Nanobody design against a tail fiber protein

The target is a tail fiber protein, with the sequence: MAYTLGSYSLLSNAAATGSAVSWPGGRGVFSVYAGTFSGATVKLQWSPDDGTTWLDVDNTGDTFVTLTAAGSGLFELPACSIRAFISGGPPSGIYAVAKSVKA

The starting nanobody, numbered sequentially along its chain, is: QVQLQESGGGLVQAGGSLRLSCAASGSISNIVRMGWYRQAPGKLRELVAAINNRGDTSYADSVKGRFTISRDNAKNTVYLQMNSLKAEDTAVYYCNALILDDDDYYEYWGQGTQVTVSS

Predicted structure:
Amino acid sequence: MAYTLGSYSLLSNAAATGSAVSWPGGRGVFSVYAGTFSGATVKLQWSPDDGTTWLDVDNTGDTFVTLTAAGSGLFELPACSIRAFISGGPPSGIYAVAKSVKA
Amino acid sequence: QVQLQESGGGLVQAGGSLRLSCAASGSISNIVRMGWYRQAPGKLRELVAAINNRGDTSYADSVKGRFTISRDNAKNTVYLQMNSLKAEDTAVYYCNALILDDDDYYEYWGQGTQVTVSS
Repeated sequence: MAYTLGSYSLLSNAAATGSAVSWPGGRGVFSVYAGTFSGATVKLQWSPDDGTTWLDVDNTGDTFVTLTAAGSGLFELPACSIRAFISGGPPSGIYAVAKSVKA
Repeated sequence: QVQLQESGGGLVQAGGSLRLSCAASGSISNIVRMGWYRQAPGKLRELVAAINNRGDTSYADSVKGRFTISRDNAKNTVYLQMNSLKAEDTAVYYCNALILDDDDYYEYWGQGTQVTVSS
């Protein structure tokens, strides 16, 4: 296993669902750190098939990867595509990132 | 550098209660999440409960309605109130903290405290 730890922008000044981003695998933080939600939900999704099928992240006992306000949640995923999915709103100026957790 | 110290574990009869505490010390600015995990022999470690810096909480299905996570921000301490304990709750309980420091996320773990529920 060799993958790059880093920071992966998911939304930049956004009002709608972001594009797919490659996640190298491992434990990460999903963070929505700016913007006005206006009743929107922003959640992390992943795809095992390069963006054809999108699944909600299933982190038993940790629901902070589905957010209605700025916040951060932990996830662990294999190498896959990820995105920030937006429903409701409309929101404005949303910024979201996935970052590898450092030990 | 962050250190986490658990306390409150021990032996308790089924149906009883325990309250676990976890105090964070050191370079503790920007703790964004604290939580409790548990691991029983031969099993994978599982999340039990988590609380973020806004006060939102999350619980494993197996403990909902019986366990309550809370925190005291002034003391940088998180608590796990465990009621109606069952034998299956027997495990080592670990405190966990997520820190945002200089744009990076770091995860810290306590040493663990044993909880044993006897019938």

Every structure and binding outcome described here comes from computational prediction, and none from measurement.

Trial 1 is D104Y, in the binder's CDR3 loop, and it makes predicted binding weaker. The original Asp104 lies against the target's Lys102 and forms a salt bridge with it. Tyr104 still touches that lysine and adds a hydrogen bond to the backbone of target Leu5, while binder Tyr105 gains contact with target Val101. A neutral ring cannot form the salt bridge, however, and the new contacts apparently do not repay its loss. Asp104 stays.

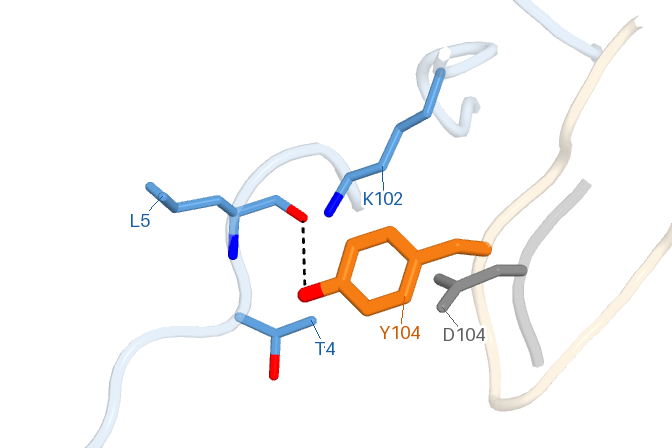
D104Y is shown near target Thr4, Leu5 and Lys102, with the old side chain gray, the new one orange and the target's residues blue. Each close-up shows one of several predicted models, with close polar atoms joined by dashes; only those that persist from model to model count as bonds in the text.

With L98W in trial 2, predicted binding weakens sharply. Leu98, in CDR3, rests on the target's Val29 and Leu74, a hydrophobic patch on neighbouring strands. The tryptophan variant cannot be placed reliably on the target, so there are no new contacts to interpret. A likely explanation is that the large, rigid indole does not fit where leucine does. Leu98 is kept.

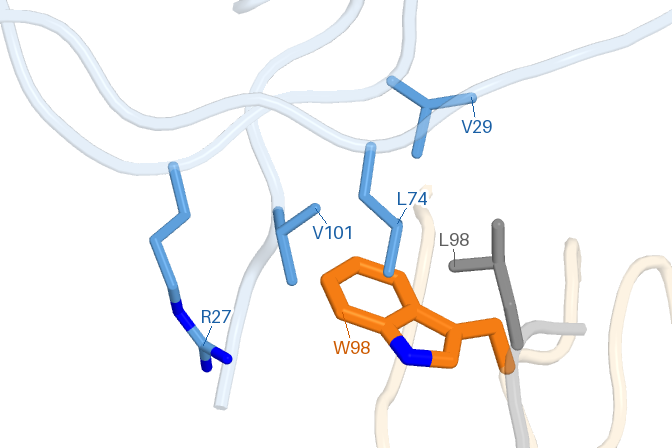
L98W is shown with target Arg27, Val29, Leu74 and Val101.

In the Y105W variant of trial 3, the binder's modelled hold on the target is essentially unchanged. Tyr105, also in CDR3, lies against target Val29 and Lys99, hydrogen bonds to Ser31 and Ser72, and makes a backbone-to-backbone hydrogen bond with Lys102. Trp105 preserves the packing and the backbone bond, gives up the bonds to the serines, and reaches target Val101. This site seems to have room for a larger ring without rewarding it, and the replacement is not carried forward.

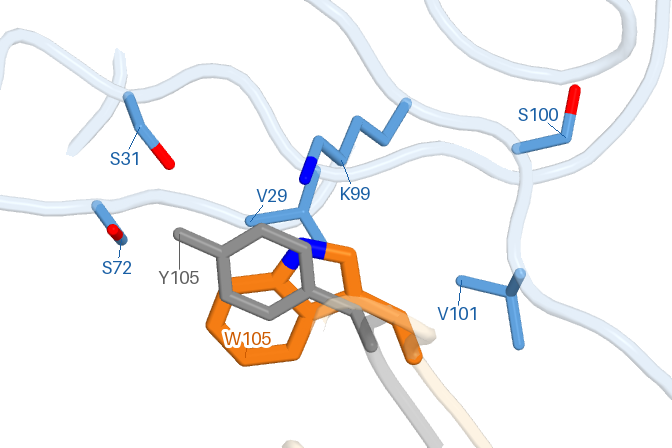
Y105W is shown with target Val29, Ser31, Ser72, Lys99, Ser100 and Val101.

Trial 4 assesses N52Q in CDR2, and the binder is predicted to perform like the best design so far. Asn52 touches the ring of target Phe64. Glutamine, longer by one methylene group, keeps that contact, extends to target Gly71 and Ser72, and hydrogen bonds to the Ser72 backbone. Extra contacts need not mean a better design: here they may be offset by the cost of ordering a more flexible side chain. Asn52 remains.

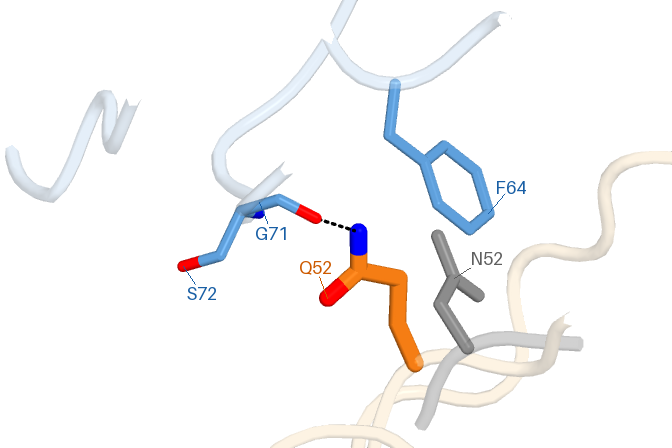
N52Q is shown with target Phe64, Gly71 and Ser72.

In trial 5, D104E makes no appreciable difference to predicted binding. Like aspartate, Glu104 sits against target Lys102 and pairs with its positive charge. The long, flexible lysine can plausibly meet a carboxylate at either reach, which suggests that charge matters more here than exact length. The design keeps Asp104.

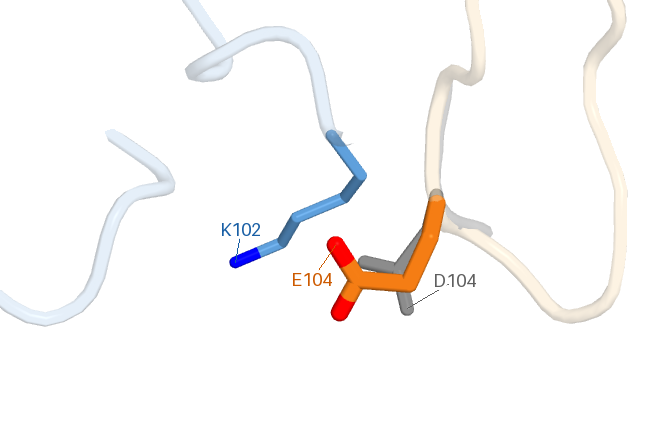
D104E is shown with target Lys102.

With Y105T in trial 6, computed binding becomes far weaker. Threonine retains a hydroxyl group but lacks the ring that lies on target Val29 and Lys99, and it has much less reach toward Ser31 and Ser72. The prediction yields no trustworthy arrangement of this complex, so loss of the ring's packing is a plausible cause that the contacts cannot confirm. The replacement is dropped.

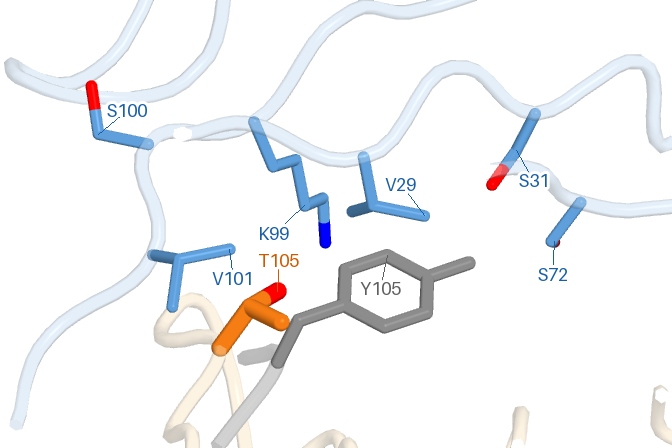
Y105T is shown with target Val29, Ser31, Ser72, Lys99, Ser100 and Val101.

In the I51L variant of trial 7, the predicted hold on the target is about the same. Ile51, in CDR2, only grazes target Phe64, and leucine does likewise. Exchanging hydrophobic isomers at such a marginal contact presumably changes little that the target encounters. Ile51 stays.

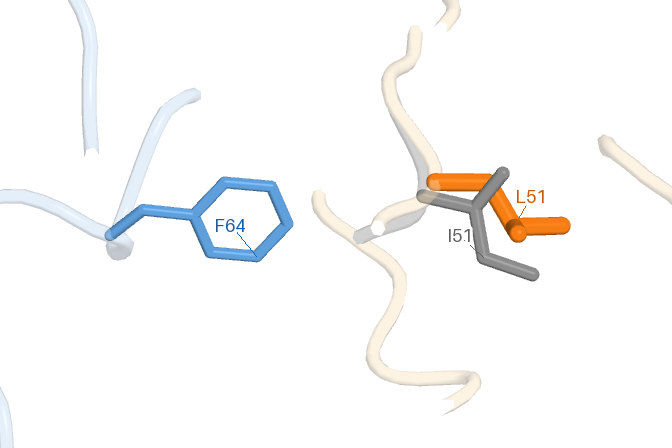
I51L is shown with target Phe64.

Trial 8 assesses Y105S, and the binder is predicted to underperform the best design so far. Ser105 loses the ring's contacts with target Val29 and Lys99 and the hydrogen bonds to Ser31 and Ser72. It keeps the backbone bond with target Lys102 and finds new hydrogen bonds to the backbone of Ser100 and Val101.

The surrounding contacts also shift. Binder Leu100 now touches target Lys99, and the backbones of binder Asp101 and Asp102 bond to that lysine in place of Asp103. In CDR2, Ser58 loses its hydrogen bond to the backbone of target Thr63. The rearrangement seems a poor substitute for aromatic packing, although the contacts do not explain why serine fares less badly than threonine. Tyr105 is retained.

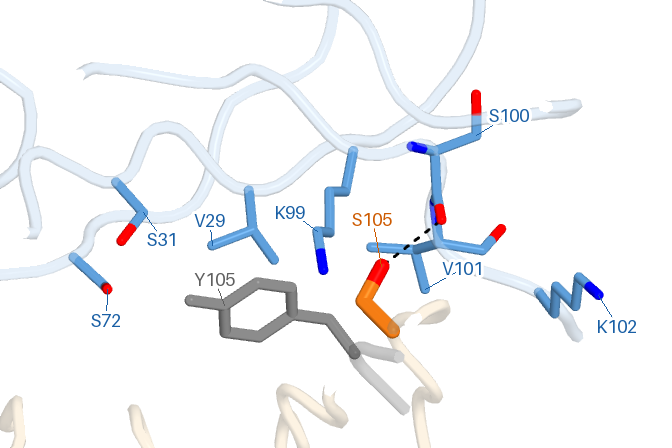
Y105S is shown with target Val29, Ser31, Ser72 and Lys99 through Lys102.

In trial 9, N52R leaves predicted binding about where it was. Arg52 gives up the contact with target Phe64 and only brushes Ser72, and the binder sits differently. Its Ser58 loses contact with target Thr63 and Phe64, and its Leu98 trades target Val29 for Val101. Binder Tyr37 gains a hydrogen bond to target Asp62, while binder Arg33 approaches the like charge of target Arg27. These mixed changes do not readily explain the even outcome. The replacement is set aside, and the starting sequence is still the best design so far.

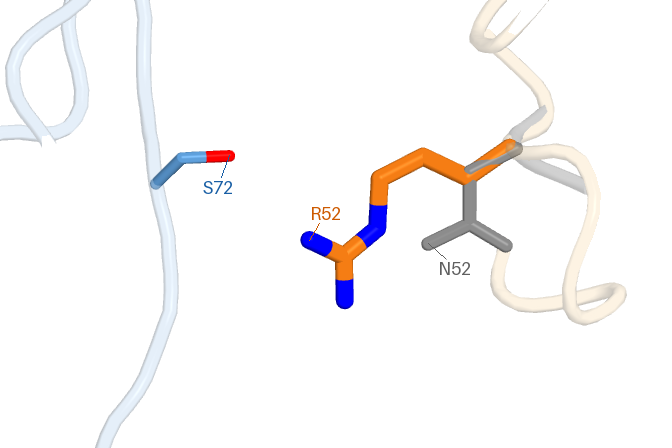
N52R is shown with target Ser72, with the old binder superimposed on the new pose.

With Y105F in trial 10, predicted binding improves. Phenylalanine is tyrosine without the hydroxyl group. Phe105 keeps the packing against target Val29 and Lys99 and the backbone bond with Lys102, and it now simply rests against Ser31 and Ser72, where tyrosine made hydrogen bonds. A hydroxyl must shed water to enter an interface, and those bonds may not have covered the cost. Taken with the tryptophan, threonine and serine variants, this points to the ring as the useful feature. Y105F is carried forward.

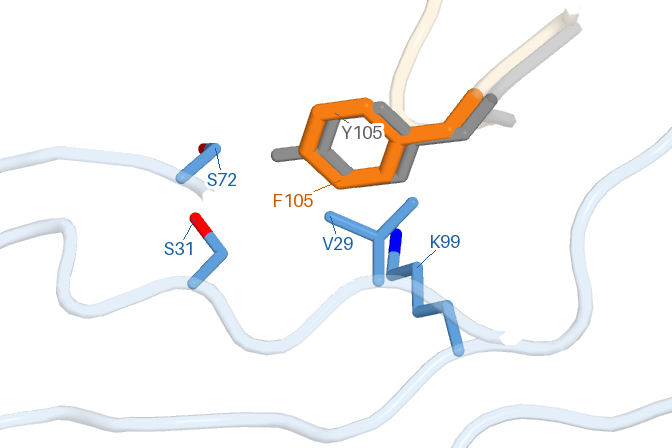
Y105F is shown with target Val29, Ser31, Ser72 and Lys99.

In the D104L variant of trial 11, built on the Phe105 design, the computed hold on the target is weaker. Leucine branches much as aspartate does and still touches target Lys102, but the salt bridge is gone. Both neutral replacements at this position do worse while glutamate holds level, which supports the inference that the negative charge is what counts. Asp104 is kept.

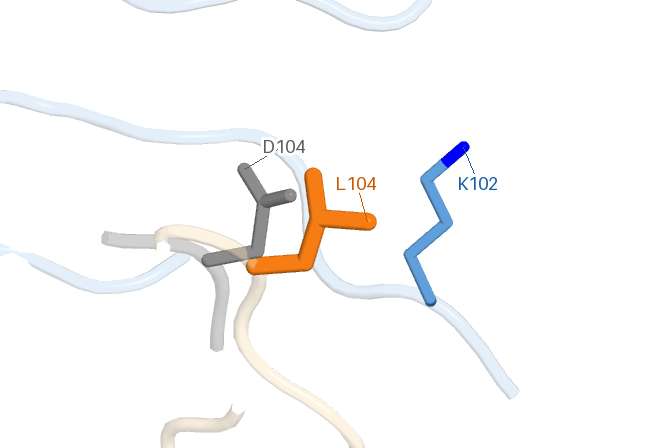
D104L is shown with target Lys102.

Trial 12 assesses R33Q in CDR1, and the binder is predicted to outperform the best design so far. Arg33 forms a salt bridge with target Asp62 and lies against Phe64 and Leu74. Gln33 gives up the salt bridge, stays on Phe64 and hydrogen bonds to target Thr63. Elsewhere, binder Arg54 gains a hydrogen bond to the backbone of target Ala70, and binder Ser58 loses its bond to the Thr63 backbone.

A shorter, neutral amide may be easier to accommodate beside these hydrophobic residues than a bulky charged group, though the neighbouring changes could also contribute. The contrast with position 104 shows why each salt bridge has to be judged in its own setting. R33Q joins Y105F in the best design so far.

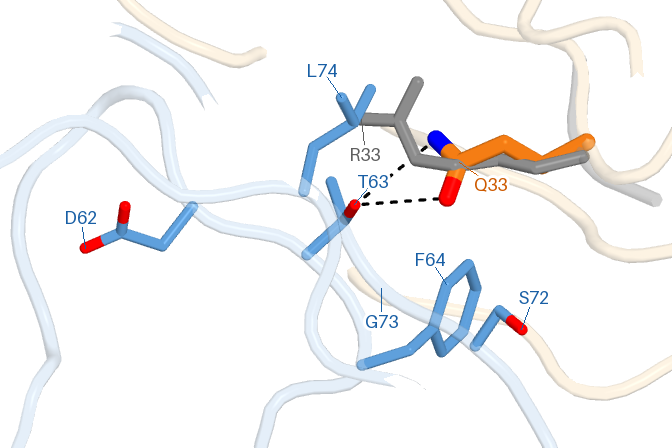
R33Q is shown with target Asp62, Thr63, Phe64, Ser72, Gly73 and Leu74.

In trial 13, E107D makes modelled binding weaker. Glu107, in CDR3, touches target Arg27 and Leu74, forms a salt bridge with Arg27, and shares a backbone hydrogen bond with Lys102. Asp107 keeps the salt bridge and touches target Val101, but loses the Leu74 contact and the backbone bond. Binder Asn96 gains a hydrogen bond to Arg27, and binder Trp109 also comes against it. The shorter acid may hold on to the arginine only by drawing the binder's backbone out of place. Glu107 stays.

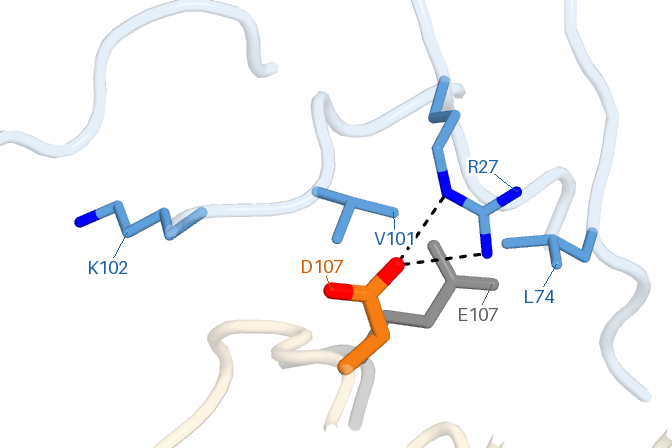
E107D is shown with target Arg27, Leu74, Val101 and Lys102.

With V32F in trial 14, predicted binding weakens greatly. Val32, in CDR1, scarcely reaches target Ser72, whereas Phe32 makes fuller contact with it. That added contact does not explain the decline. The bulky ring might disturb the shape of CDR1 or crowd its neighbours, but this is conjecture. Val32 is retained.

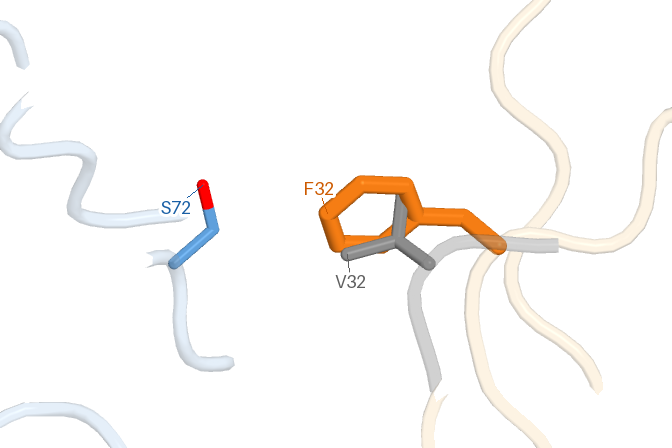
V32F is shown with target Ser72.

In the I51V variant of trial 15, the binder's expected hold on the target is much the same. Valine is one carbon smaller than isoleucine and has the same glancing contact with target Phe64. As with leucine earlier, the position appears indifferent to small aliphatic changes, and Ile51 remains.

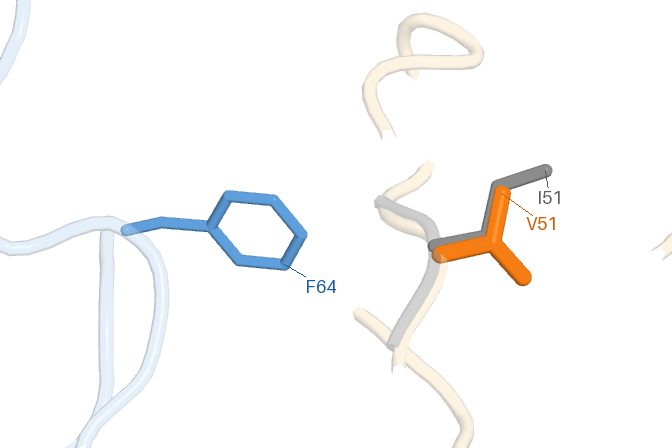
I51V is shown with target Phe64.

Trial 16 assesses S58T in CDR2, and the binder is predicted to outperform the best design so far. Since R33Q, Ser58 has been touching target Phe64 without its earlier hydrogen bond to Thr63. Thr58 keeps a hydroxyl, adds a methyl group, and fits against both Thr63 and Phe64. The extra carbon probably fills a small gap beside this target loop. S58T is carried forward.

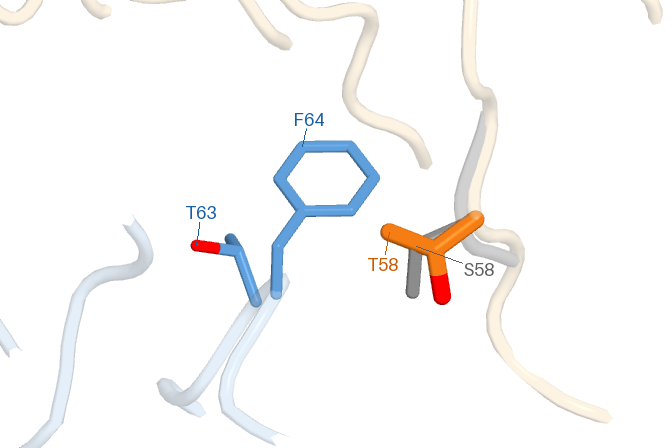
S58T is shown with target Thr63 and Phe64.

The best design overall combines R33Q, S58T and Y105F. It is predicted to bind far better than the starting nanobody, and its interface is modelled with confidence.

Its sequence is: QVQLQESGGGLVQAGGSLRLSCAASGSISNIVQMGWYRQAPGKLRELVAAINNRGDTTYADSVKGRFTISRDNAKNTVYLQMNSLKAEDTAVYYCNALILDDDDFYEYWGQGTQVTVSS

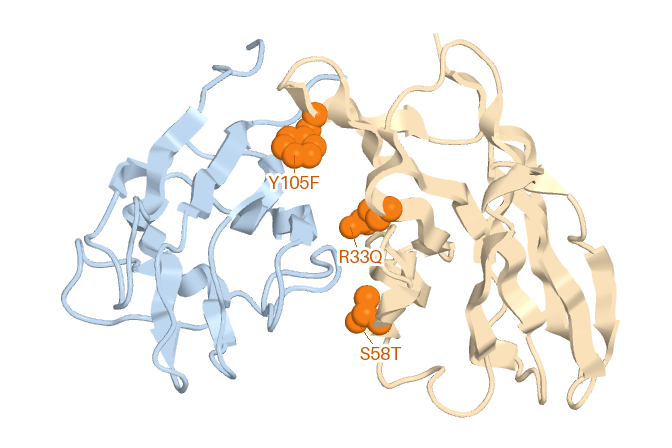
The whole final complex is shown with the target pale blue, the binder pale orange, and the side chains from R33Q, S58T and Y105F as orange spheres.

Against this target, the predictions favor a CDR3 that covers the hydrophobic patch on the strands and pairs with the nearby positive charges. Position 105 does best with an aromatic ring against target Val29 and Lys99, with phenylalanine ahead of tyrosine and tryptophan. Position 98 suits leucine against target Val29 and Leu74. Position 104 favors an acid of either length for target Lys102, whereas position 107 prefers glutamate, which reaches target Arg27 while keeping its backbone bond to Lys102.

Along the target loop from Thr60 to Phe64, the predictions favor neutral polar side chains that fit closely: glutamine at binder position 33 and threonine at 58. Binder Tyr37, Leu47, Ala50 and Asp56 also meet this loop, and Asp103 and Tyr106 contact target Lys99 and Lys102 respectively, but their preferences are untested. Positions 51 and 52 tolerate the replacements tried without benefit. The changes to avoid, by these predictions, are bulky aromatics at 32 or 98, small polar residues at 105, loss of the charge at 104 and a shorter acid at 107.